The target is the ribosome silencing factor from Campylobacter (possibly one domain of it): MSRNEEIIKLLDEKKAENVELISLKGSEYFVDEVIIATMISSKQSIALIEDIKELIKKHNSKVYYEECADEWSVLDLGDCLIHLMSSAYRDRYQIEKFLLEFKR

The starting binder is a nanobody, numbered straight along its chain rather than by an antibody scheme: QVQLVESGGGSVQAGGSLRLSCAASGYTSSLQAMGWFRQAPGKEREGVAALLTGTGSTYYADSVKGRFTVSLDNAKNTVYLQMNSLKPEDTALYYCAASGSRAAILLFEVLYKYWGQGTQVTVSA

The predicted pose of the binder on its target:
Amino acid sequence: MSRNEEIIKLLDEKKAENVELISLKGSEYFVDEVIIATMISSKQSIALIEDIKELIKKHNSKVYYEECADEWSVLDLGDCLIHLMSSAYRDRYQIEKFLLEFKR
Amino acid sequence: QVQLVESGGGSVQAGGSLRLSCAASGYTSSLQAMGWFRQAPGKEREGVAALLTGTGSTYYADSVKGRFTVSLDNAKNTVYLQMNSLKPEDTALYYCAASGSRAAILLFEVLYKYWGQGTQVTVSA
Repeated sequence: MSRNEEIIKLLDEKKAENVELISLKGSEYFVDEVIIATMISSKQSIALIEDIKELIKKHNSKVYYEECADEWSVLDLGDCLIHLMSSAYRDRYQIEKFLLEFKR
Repeated sequence: QVQLVESGGGSVQAGGSLRLSCAASGYTSSLQAMGWFRQAPGKEREGVAALLTGTGSTYYADSVKGRFTVSLDNAKNTVYLQMNSLKPEDTALYYCAASGSRAAILLFEVLYKYWGQGTQVTVSA
């Protein structure tokens, strides 16, 4: 099971909502894959970020950047970005729509 | 922290050009994205252009593609916005902004932590 498949499984097990993986391979976007999940609370985001950081050690991956904020947290794994968003922010910004435009 | 100072605003007739500058100082090594936003009176602030400081990759709002160019001078920690073929609808207060996240290249305002004071651009018909 790949690193990103394990991350998605972890998000599902921890009851994150609307978990999506978007492949941008072959596009002009700067990362290969983006994972987006809806969080119920900022406490859930903090806990999941720590779980993800532990999980990726088994895949010899590291975090190049992280930001934990109440409505929108980001993890940068180099070849993958992970977005953990409140439902309000996910609905407002609809980043999936912008990312899918790169896939044409 | 990081401070951003814009300059280069002014008045120009439609079809003209202006070049905005944004000097960054402080902990600039933490920055991964820099960009420009604008706000016309009575409107929401909108993204204009951004770049990734590490690779130079750029992203533009559709309304400015082909007319505006964002660039970075790493030696001066200065980002530029070259604005050509200006239109009256480009009239706005232009803000420089910066982020530690590469995700900010998509011009989502909430991802930008550091903001300048703004410089006015006025384009007359």

Everything here, structures and outcomes alike, is computed by prediction at the binding interface, not measured in a lab.

## Trial 1: Y59M and V110F

Is the candidate with Y59M in CDR2 and V110F in CDR3 a poorer predicted binder of the target than the baseline, here the starting design?

Result: Yes, a poorer binder is predicted, so the baseline stays as it was. Tyr59 rests against the target's Phe102, and Met59 touches both Phe98 and Phe102. Val110 sits among the target's Trp72, Tyr89 and Tyr93, while Phe110 keeps Trp72, loses both tyrosines and reaches Ala69. Binder Glu44 also gains a salt bridge with target Arg92. Perhaps the larger ring at 110 fits poorly between those tyrosines, but the two changes are not separated.

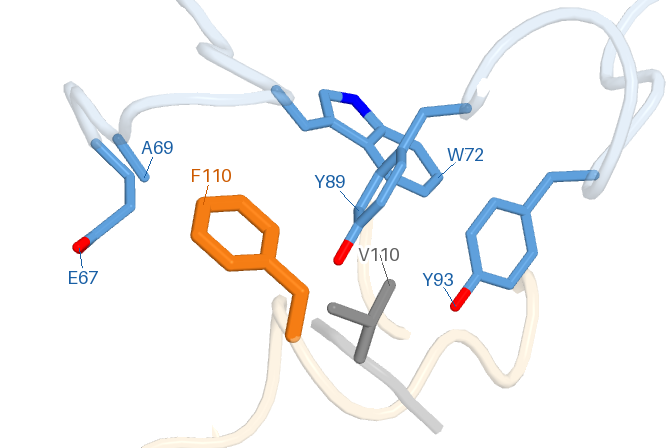
V110F in close-up, with the old side chain in gray, the new one in orange and target residues Glu67, Ala69, Trp72, Tyr89 and Tyr93 in blue. In every panel, a dashed line is a polar contact in that particular model; a bond that most other predictions lack is treated as absent in the text.

## Trial 2: R102G and L111Y

Could you say whether, after R102G and L111Y, both in CDR3, the binder is predicted to attach to the target better than before?

Result: No, it is predicted to attach far less well. In the baseline, Arg102 lies against the target's Phe30, forms a salt bridge with Asp76 and hydrogen-bonds to the backbone of Gly78. Leu111 covers Trp72. In the candidate, neither new residue settles into a reliable position. Glycine has no side chain to replace arginine's charge, which probably contributes, though L111Y came along too.

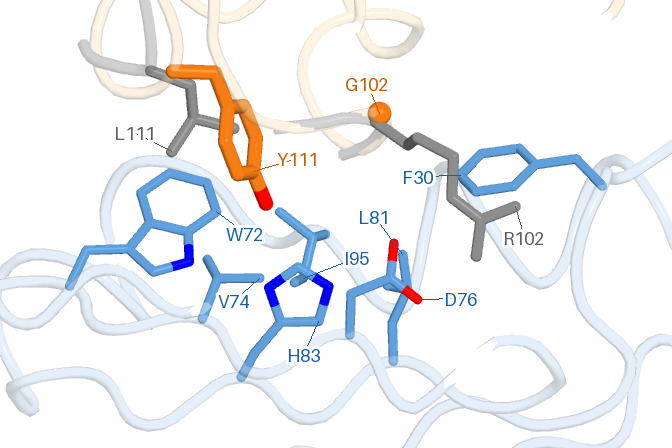
R102G and L111Y, laid onto the earlier design's pose, near target residues Phe30, Trp72, Val74, Asp76, Leu81, His83 and Ile95.

## Trial 3: R102W and L111E

Are R102W and L111E likely to make the binder stickier toward the target?

Result: No, it is likely far less sticky, by prediction. The same two baseline residues are replaced, and again the model cannot place the new ones with confidence. Tryptophan is large but uncharged, so it cannot renew the salt bridge to the target's Asp76. Glu111 brings a negative charge to a spot where Leu111 met the greasy face of Trp72. Either could plausibly hurt.

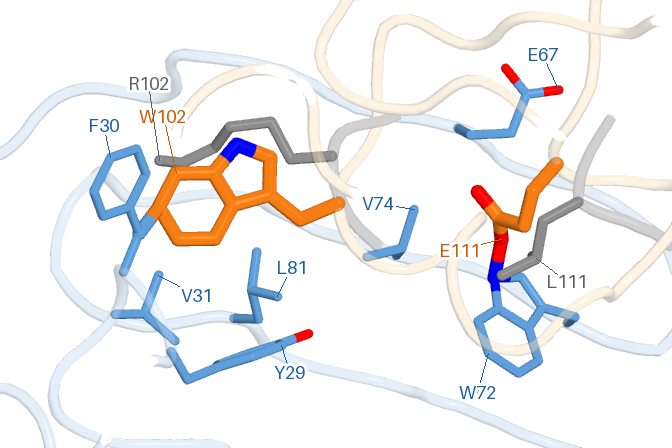
R102W and L111E near target residues Tyr29, Phe30, Val31, Glu67, Trp72, Val74 and Leu81.

## Trial 4: L106F and F108L

Is the candidate with L106F and F108L, two CDR3 changes, a poorer predicted binder than the baseline?

Result: Yes, a far poorer one. Leu106 touches the target's Phe102, whereas Phe106 meets Tyr29, Ile95, Phe98 and Leu99. Phe108 touches Trp72, Tyr93, Ile95 and Phe98, and Leu108 keeps only the first two. The whole pose shifts, and contacts appear elsewhere, including a salt bridge from binder Glu44 to target Arg92. The contact changes alone do not explain so large a drop.

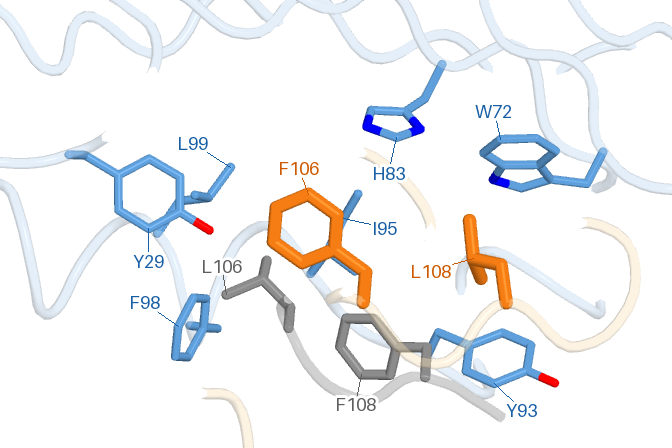
L106F and F108L near target residues Tyr29, Trp72, His83, Tyr93, Ile95, Phe98 and Leu99.

## Trial 5: L106D and F108T

Could you say whether, with L106D and F108T, the binder is predicted to attach better than before?

Result: No, far less well. Asp106 trades the target's Phe102 for Phe98, and Thr108 keeps Trp72 but gives up Tyr93, Ile95 and Phe98. Glu44 again pairs with target Arg92, without rescuing the prediction. A likely reason is that a charged residue and a small polar one suit this oily, aromatic surface poorly.

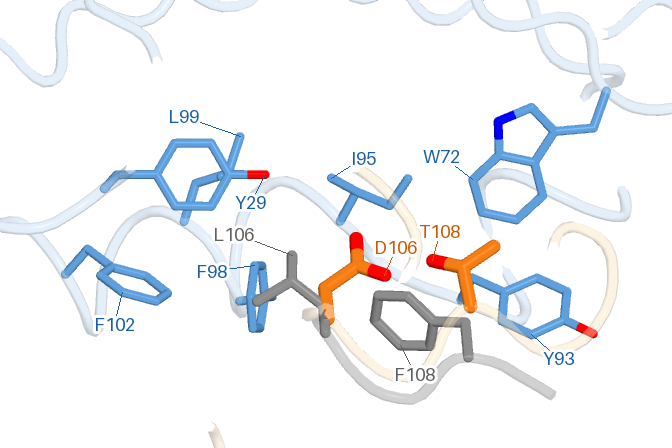
L106D and F108T near target residues Tyr29, Trp72, Tyr93, Ile95, Phe98, Leu99 and Phe102.

## Trial 6: G100R and I105V

Are G100R and I105V, both in CDR3, likely to make the binder stickier toward the target?

Result: Yes, likely stickier, by prediction, and this candidate becomes the baseline. Gly100 only grazes the target's Tyr65, but Arg100 lies firmly against it. Ile105 touches Phe30, and the slimmer Val105 touches Tyr29 as well. Nearby, Ala103 gains Val74, while Leu106 swaps Phe102 for Ile95. Arginine's long side chain probably helps it cover the tyrosine, but the two changes share any credit.

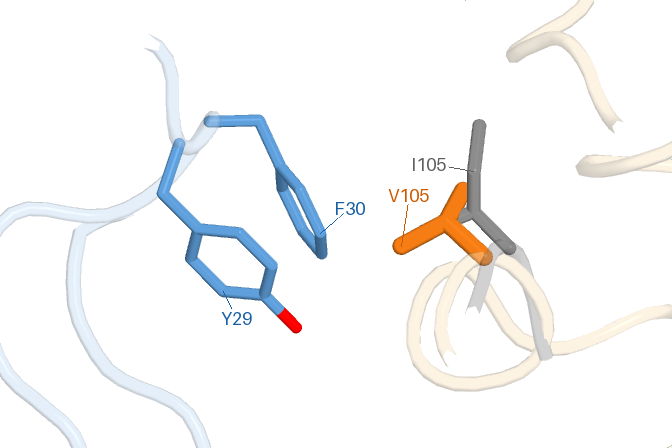
I105V near target residues Tyr29 and Phe30.

## Trial 7: L106F

Is the L106F candidate a poorer predicted binder of the target than the new baseline?

Result: Yes, far poorer, and this time the change stands alone. Leu106 touches the target's Ile95, and Phe106 instead meets Tyr29, Phe30 and Phe102. Around it, Ala103 loses Val74, Val105 loses Tyr29 and Val110 loses Tyr93. The bulkier ring may crowd its neighbors out of their places, making its own added contacts a poor bargain.

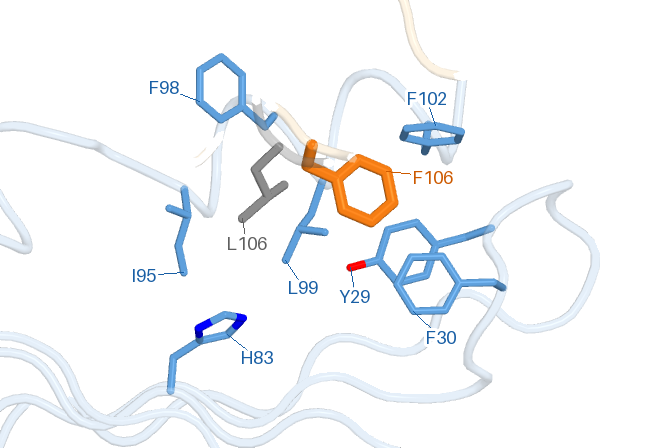
L106F near target residues Tyr29, Phe30, His83, Ile95, Phe98, Leu99 and Phe102.

## Trial 8: L52M and L111I

Could you say whether, after L52M in CDR2 and L111I in CDR3, the binder is predicted to attach better than before?

Result: No, far less well. Leu52 rests on the target's Phe30, but Met52 holds no lasting contact. Ile111 still covers Trp72, as Leu111 does. The lost contact at 52 may contribute, yet the contacts hardly account for the size of the drop, and the changes were not tried apart.

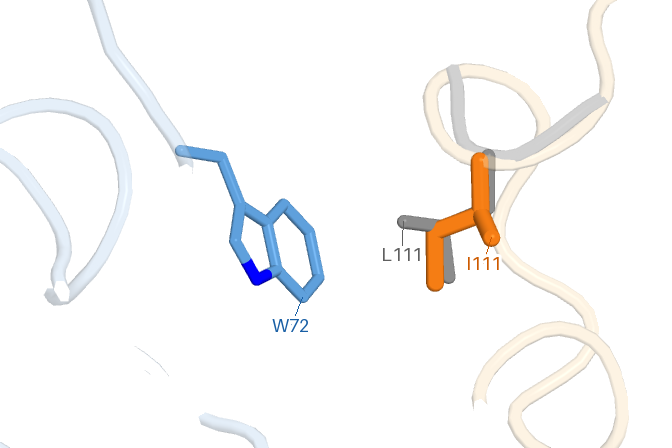
L111I near target residue Trp72.

## Trial 9: Y59N and V105N

Are Y59N and V105N likely to make the binder stickier toward the target?

Result: No, likely far less sticky, by prediction. Tyr59 touches the target's Phe102, while Asn59 touches Phe98. Val105 spans Tyr29 and Phe30, and Asn105 keeps only Phe30. Both changes put a polar amide against aromatic rings, which probably make better partners for an aromatic or oily side chain.

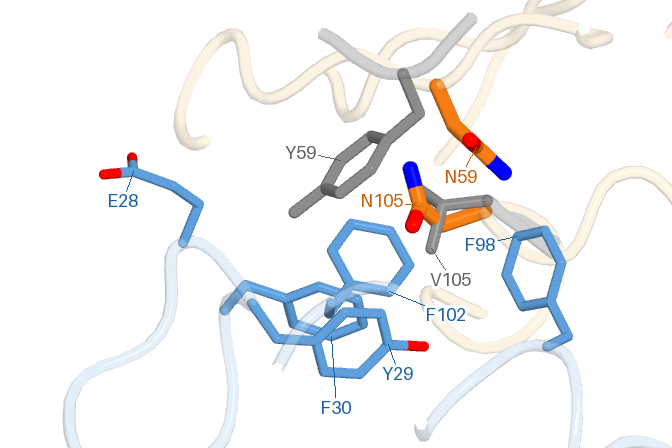
Y59N and V105N near target residues Glu28, Tyr29, Phe30, Phe98 and Phe102.

## Trial 10: Y59V

Is the Y59V candidate a poorer predicted binder than the baseline?

Result: Yes, a poorer one. As with asparagine, the contact moves from the target's Phe102 to Phe98. Valine is oily but small and has no ring, so it likely covers less of this aromatic patch than tyrosine does. With no other change in play, the loss belongs to position 59.

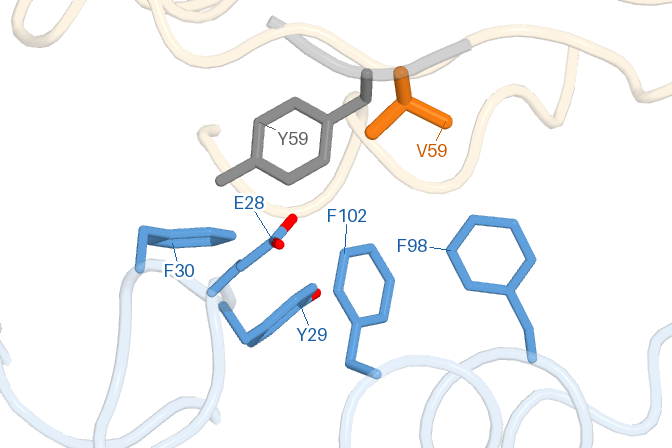
Y59V near target residues Glu28, Tyr29, Phe30, Phe98 and Phe102.

## Trial 11: S101T and L106V

Could you say whether, with S101T and L106V in CDR3, the binder is predicted to attach better than before?

Result: No, less well. Thr101 stays on the target's Tyr65, as Ser101 does, while Val106 exchanges Ile95 for Phe98. Glu44 gains its salt bridge with target Arg92 and Val110 gains Tyr89, but Ala103 loses Val74, and binder Asp62 comes close to target Glu101, like charge facing like. Valine's shorter reach may matter, though the pair leaves this open.

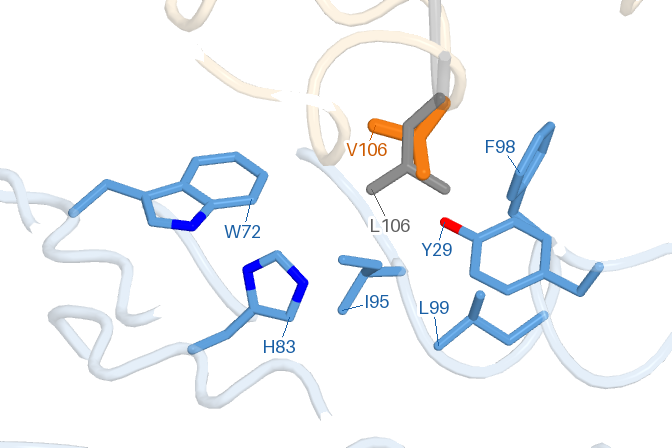
L106V near target residues Tyr29, Trp72, His83, Ile95, Phe98 and Leu99.

## Trial 12: F108A

Is F108A likely to make the binder stickier toward the target?

Result: Yes, likely stickier, by prediction, and it becomes the baseline. Phe108 touches the target's Tyr93 and Phe98, while Ala108 touches Trp72 and Tyr93. Leu106 gains Leu99, though Arg100 loses Tyr65 and Asp62 nears target Glu101. One possible reading is that the small alanine leaves room for the neighboring loop to settle.

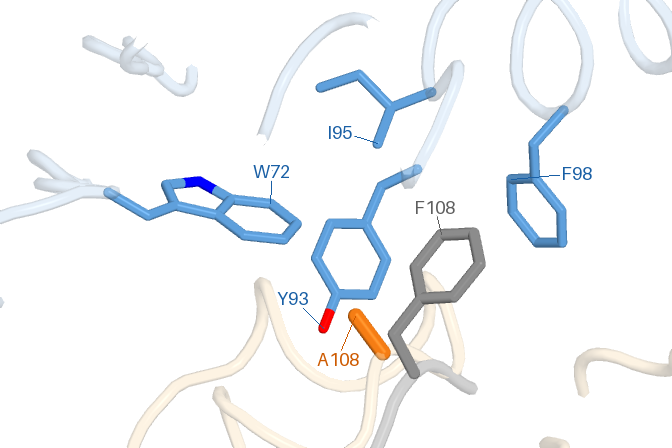
F108A near target residues Trp72, Tyr93, Ile95 and Phe98.

## Trial 13: S101L and A108F

Is the candidate with S101L and A108F a poorer predicted binder than the baseline?

Result: Yes, far poorer, despite more contacts at both positions. Leu101 adds the target's Glu67 and Val74 to Tyr65, and Phe108 adds Ile95 and Phe98 to Trp72 and Tyr93. Arg100 even pairs with Glu67. Meanwhile Tyr59 and Val105 both lose Tyr29, and Ala103 loses Val74. Bulk at two places may disturb the rest of the interface.

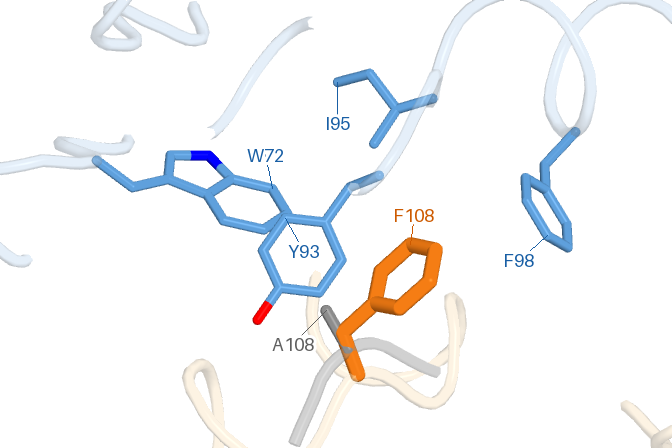
A108F near target residues Trp72, Tyr93, Ile95 and Phe98.

## Trial 14: L52F and S101M

Could you say whether, after L52F and S101M, the binder is predicted to attach better than before?

Result: No, far less well. Phe52 keeps the target's Phe30 and adds Phe102, and Met101 keeps Tyr65 and adds Glu67. Tyr59 loses Tyr29 and Ala103 loses Val74, although Asp62 also moves away from target Glu101. An oily methionine is a doubtful partner for charged Glu67, but that cannot be singled out as the cause.

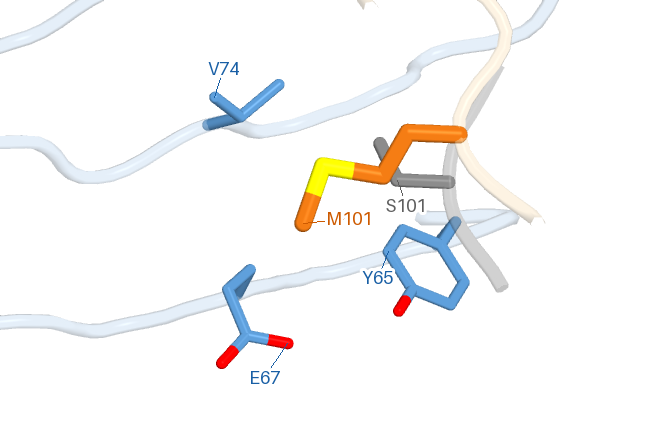
S101M near target residues Tyr65, Glu67 and Val74.

## Trial 15: S101P

Is S101P likely to make the binder stickier toward the target?

Result: No, likely far less sticky, by prediction. Pro101 still touches the target's Tyr65, and Arg100 regains that residue too, while Val105 loses Tyr29. So little contact change does not explain so large a drop. Proline's rigidity may strain the loop here.

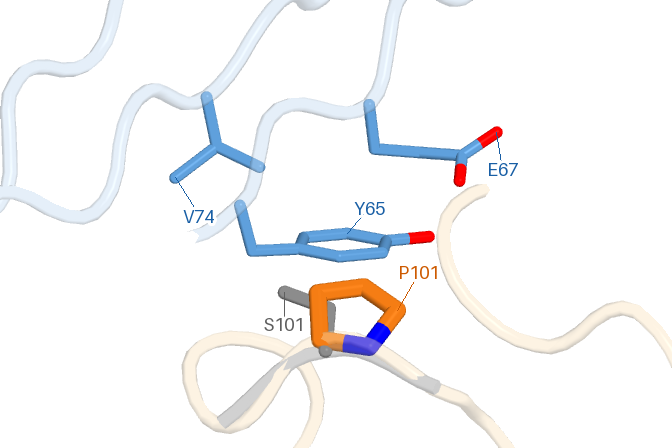
S101P near target residues Tyr65, Glu67 and Val74.

## Trial 16: S101Q and L111D

Is the candidate with S101Q and L111D a poorer predicted binder than the baseline?

Result: Yes, far poorer. Ser101 on the target's Tyr65 and Leu111 on Trp72 give way to residues the model cannot place reliably. Asp111 sets a negative charge where an oily side chain met tryptophan, a probable weakness. What glutamine does by itself remains unknown.

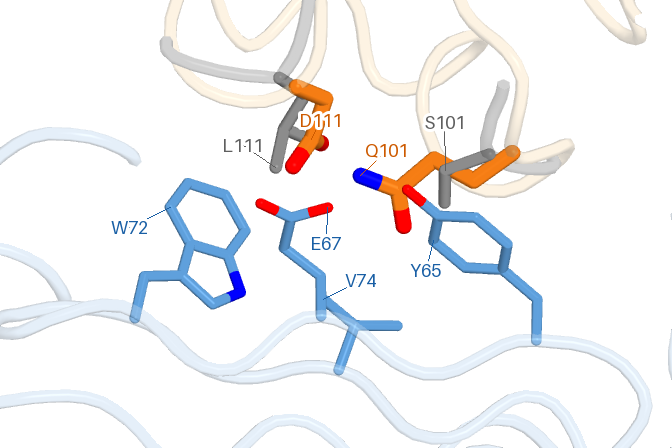
S101Q and L111D near target residues Tyr65, Glu67, Trp72 and Val74.

## Trial 17: S101N and V110P

Could you say whether, with S101N and V110P, the binder is predicted to attach better than before?

Result: Yes, better, and it becomes the baseline. Asn101 keeps the target's Tyr65, adds Val74 and hydrogen-bonds to Glu67. Pro110 gives up Trp72 but stays on Tyr89 and Tyr93, and Arg100 regains Tyr65. A compact polar side chain plausibly suits the mixed surface around Glu67, though V110P may share the credit.

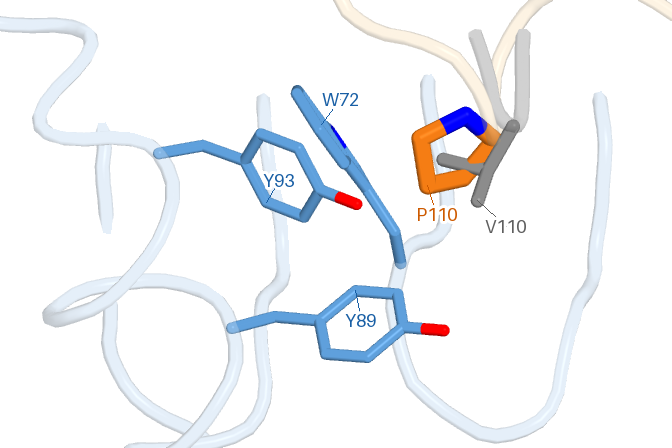
V110P near target residues Trp72, Tyr89 and Tyr93.

## The final design

The last baseline is the overall best, predicted to be far better than the start. It carries G100R, S101N, I105V, F108A and V110P: QVQLVESGGGSVQAGGSLRLSCAASGYTSSLQAMGWFRQAPGKEREGVAALLTGTGSTYYADSVKGRFTVSLDNAKNTVYLQMNSLKPEDTALYYCAASRNRAAVLLAEPLYKYWGQGTQVTVSA

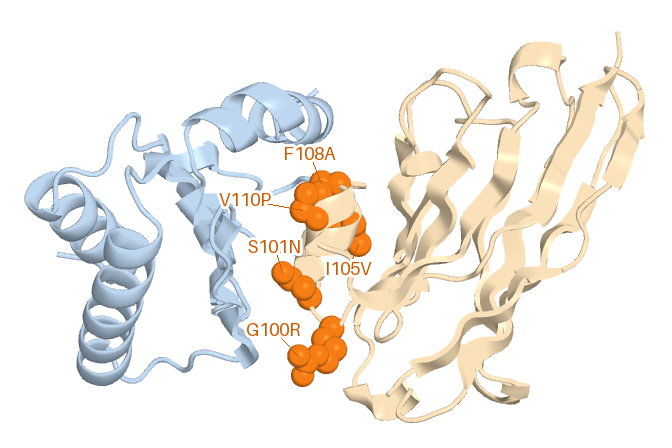
The whole final complex, with the target in pale blue, the binder in pale orange and the side chains that differ from the start as orange spheres.

## What this target wants from a binder

The predictions favor a CDR3 that matches an oily, aromatic surface edged with charge. Position 106 wants leucine: phenylalanine alone is far worse, and valine and aspartate fail in pairs. Position 108 favors small alanine over phenylalanine. Position 105 suits valine, and position 111 is best left as leucine on Trp72, since every replacement fails, though always alongside another change.

At the charged edge, keep Arg102 for Asp76 and Gly78. Arg100 on Tyr65 and Asn101 beside Glu67 both appear in improved designs, but each arrived with a partner. Avoid proline at 101, and be wary of oily bulk there. Proline at 110 is promising on the same terms, while phenylalanine there came with a loss.

In CDR2, keep Tyr59 against the target's phenylalanines, and Leu52 on Phe30, though its replacements were tested only in pairs. Above all, the predictions favor fit over contact count: several candidates touch more of the target and still fare far worse.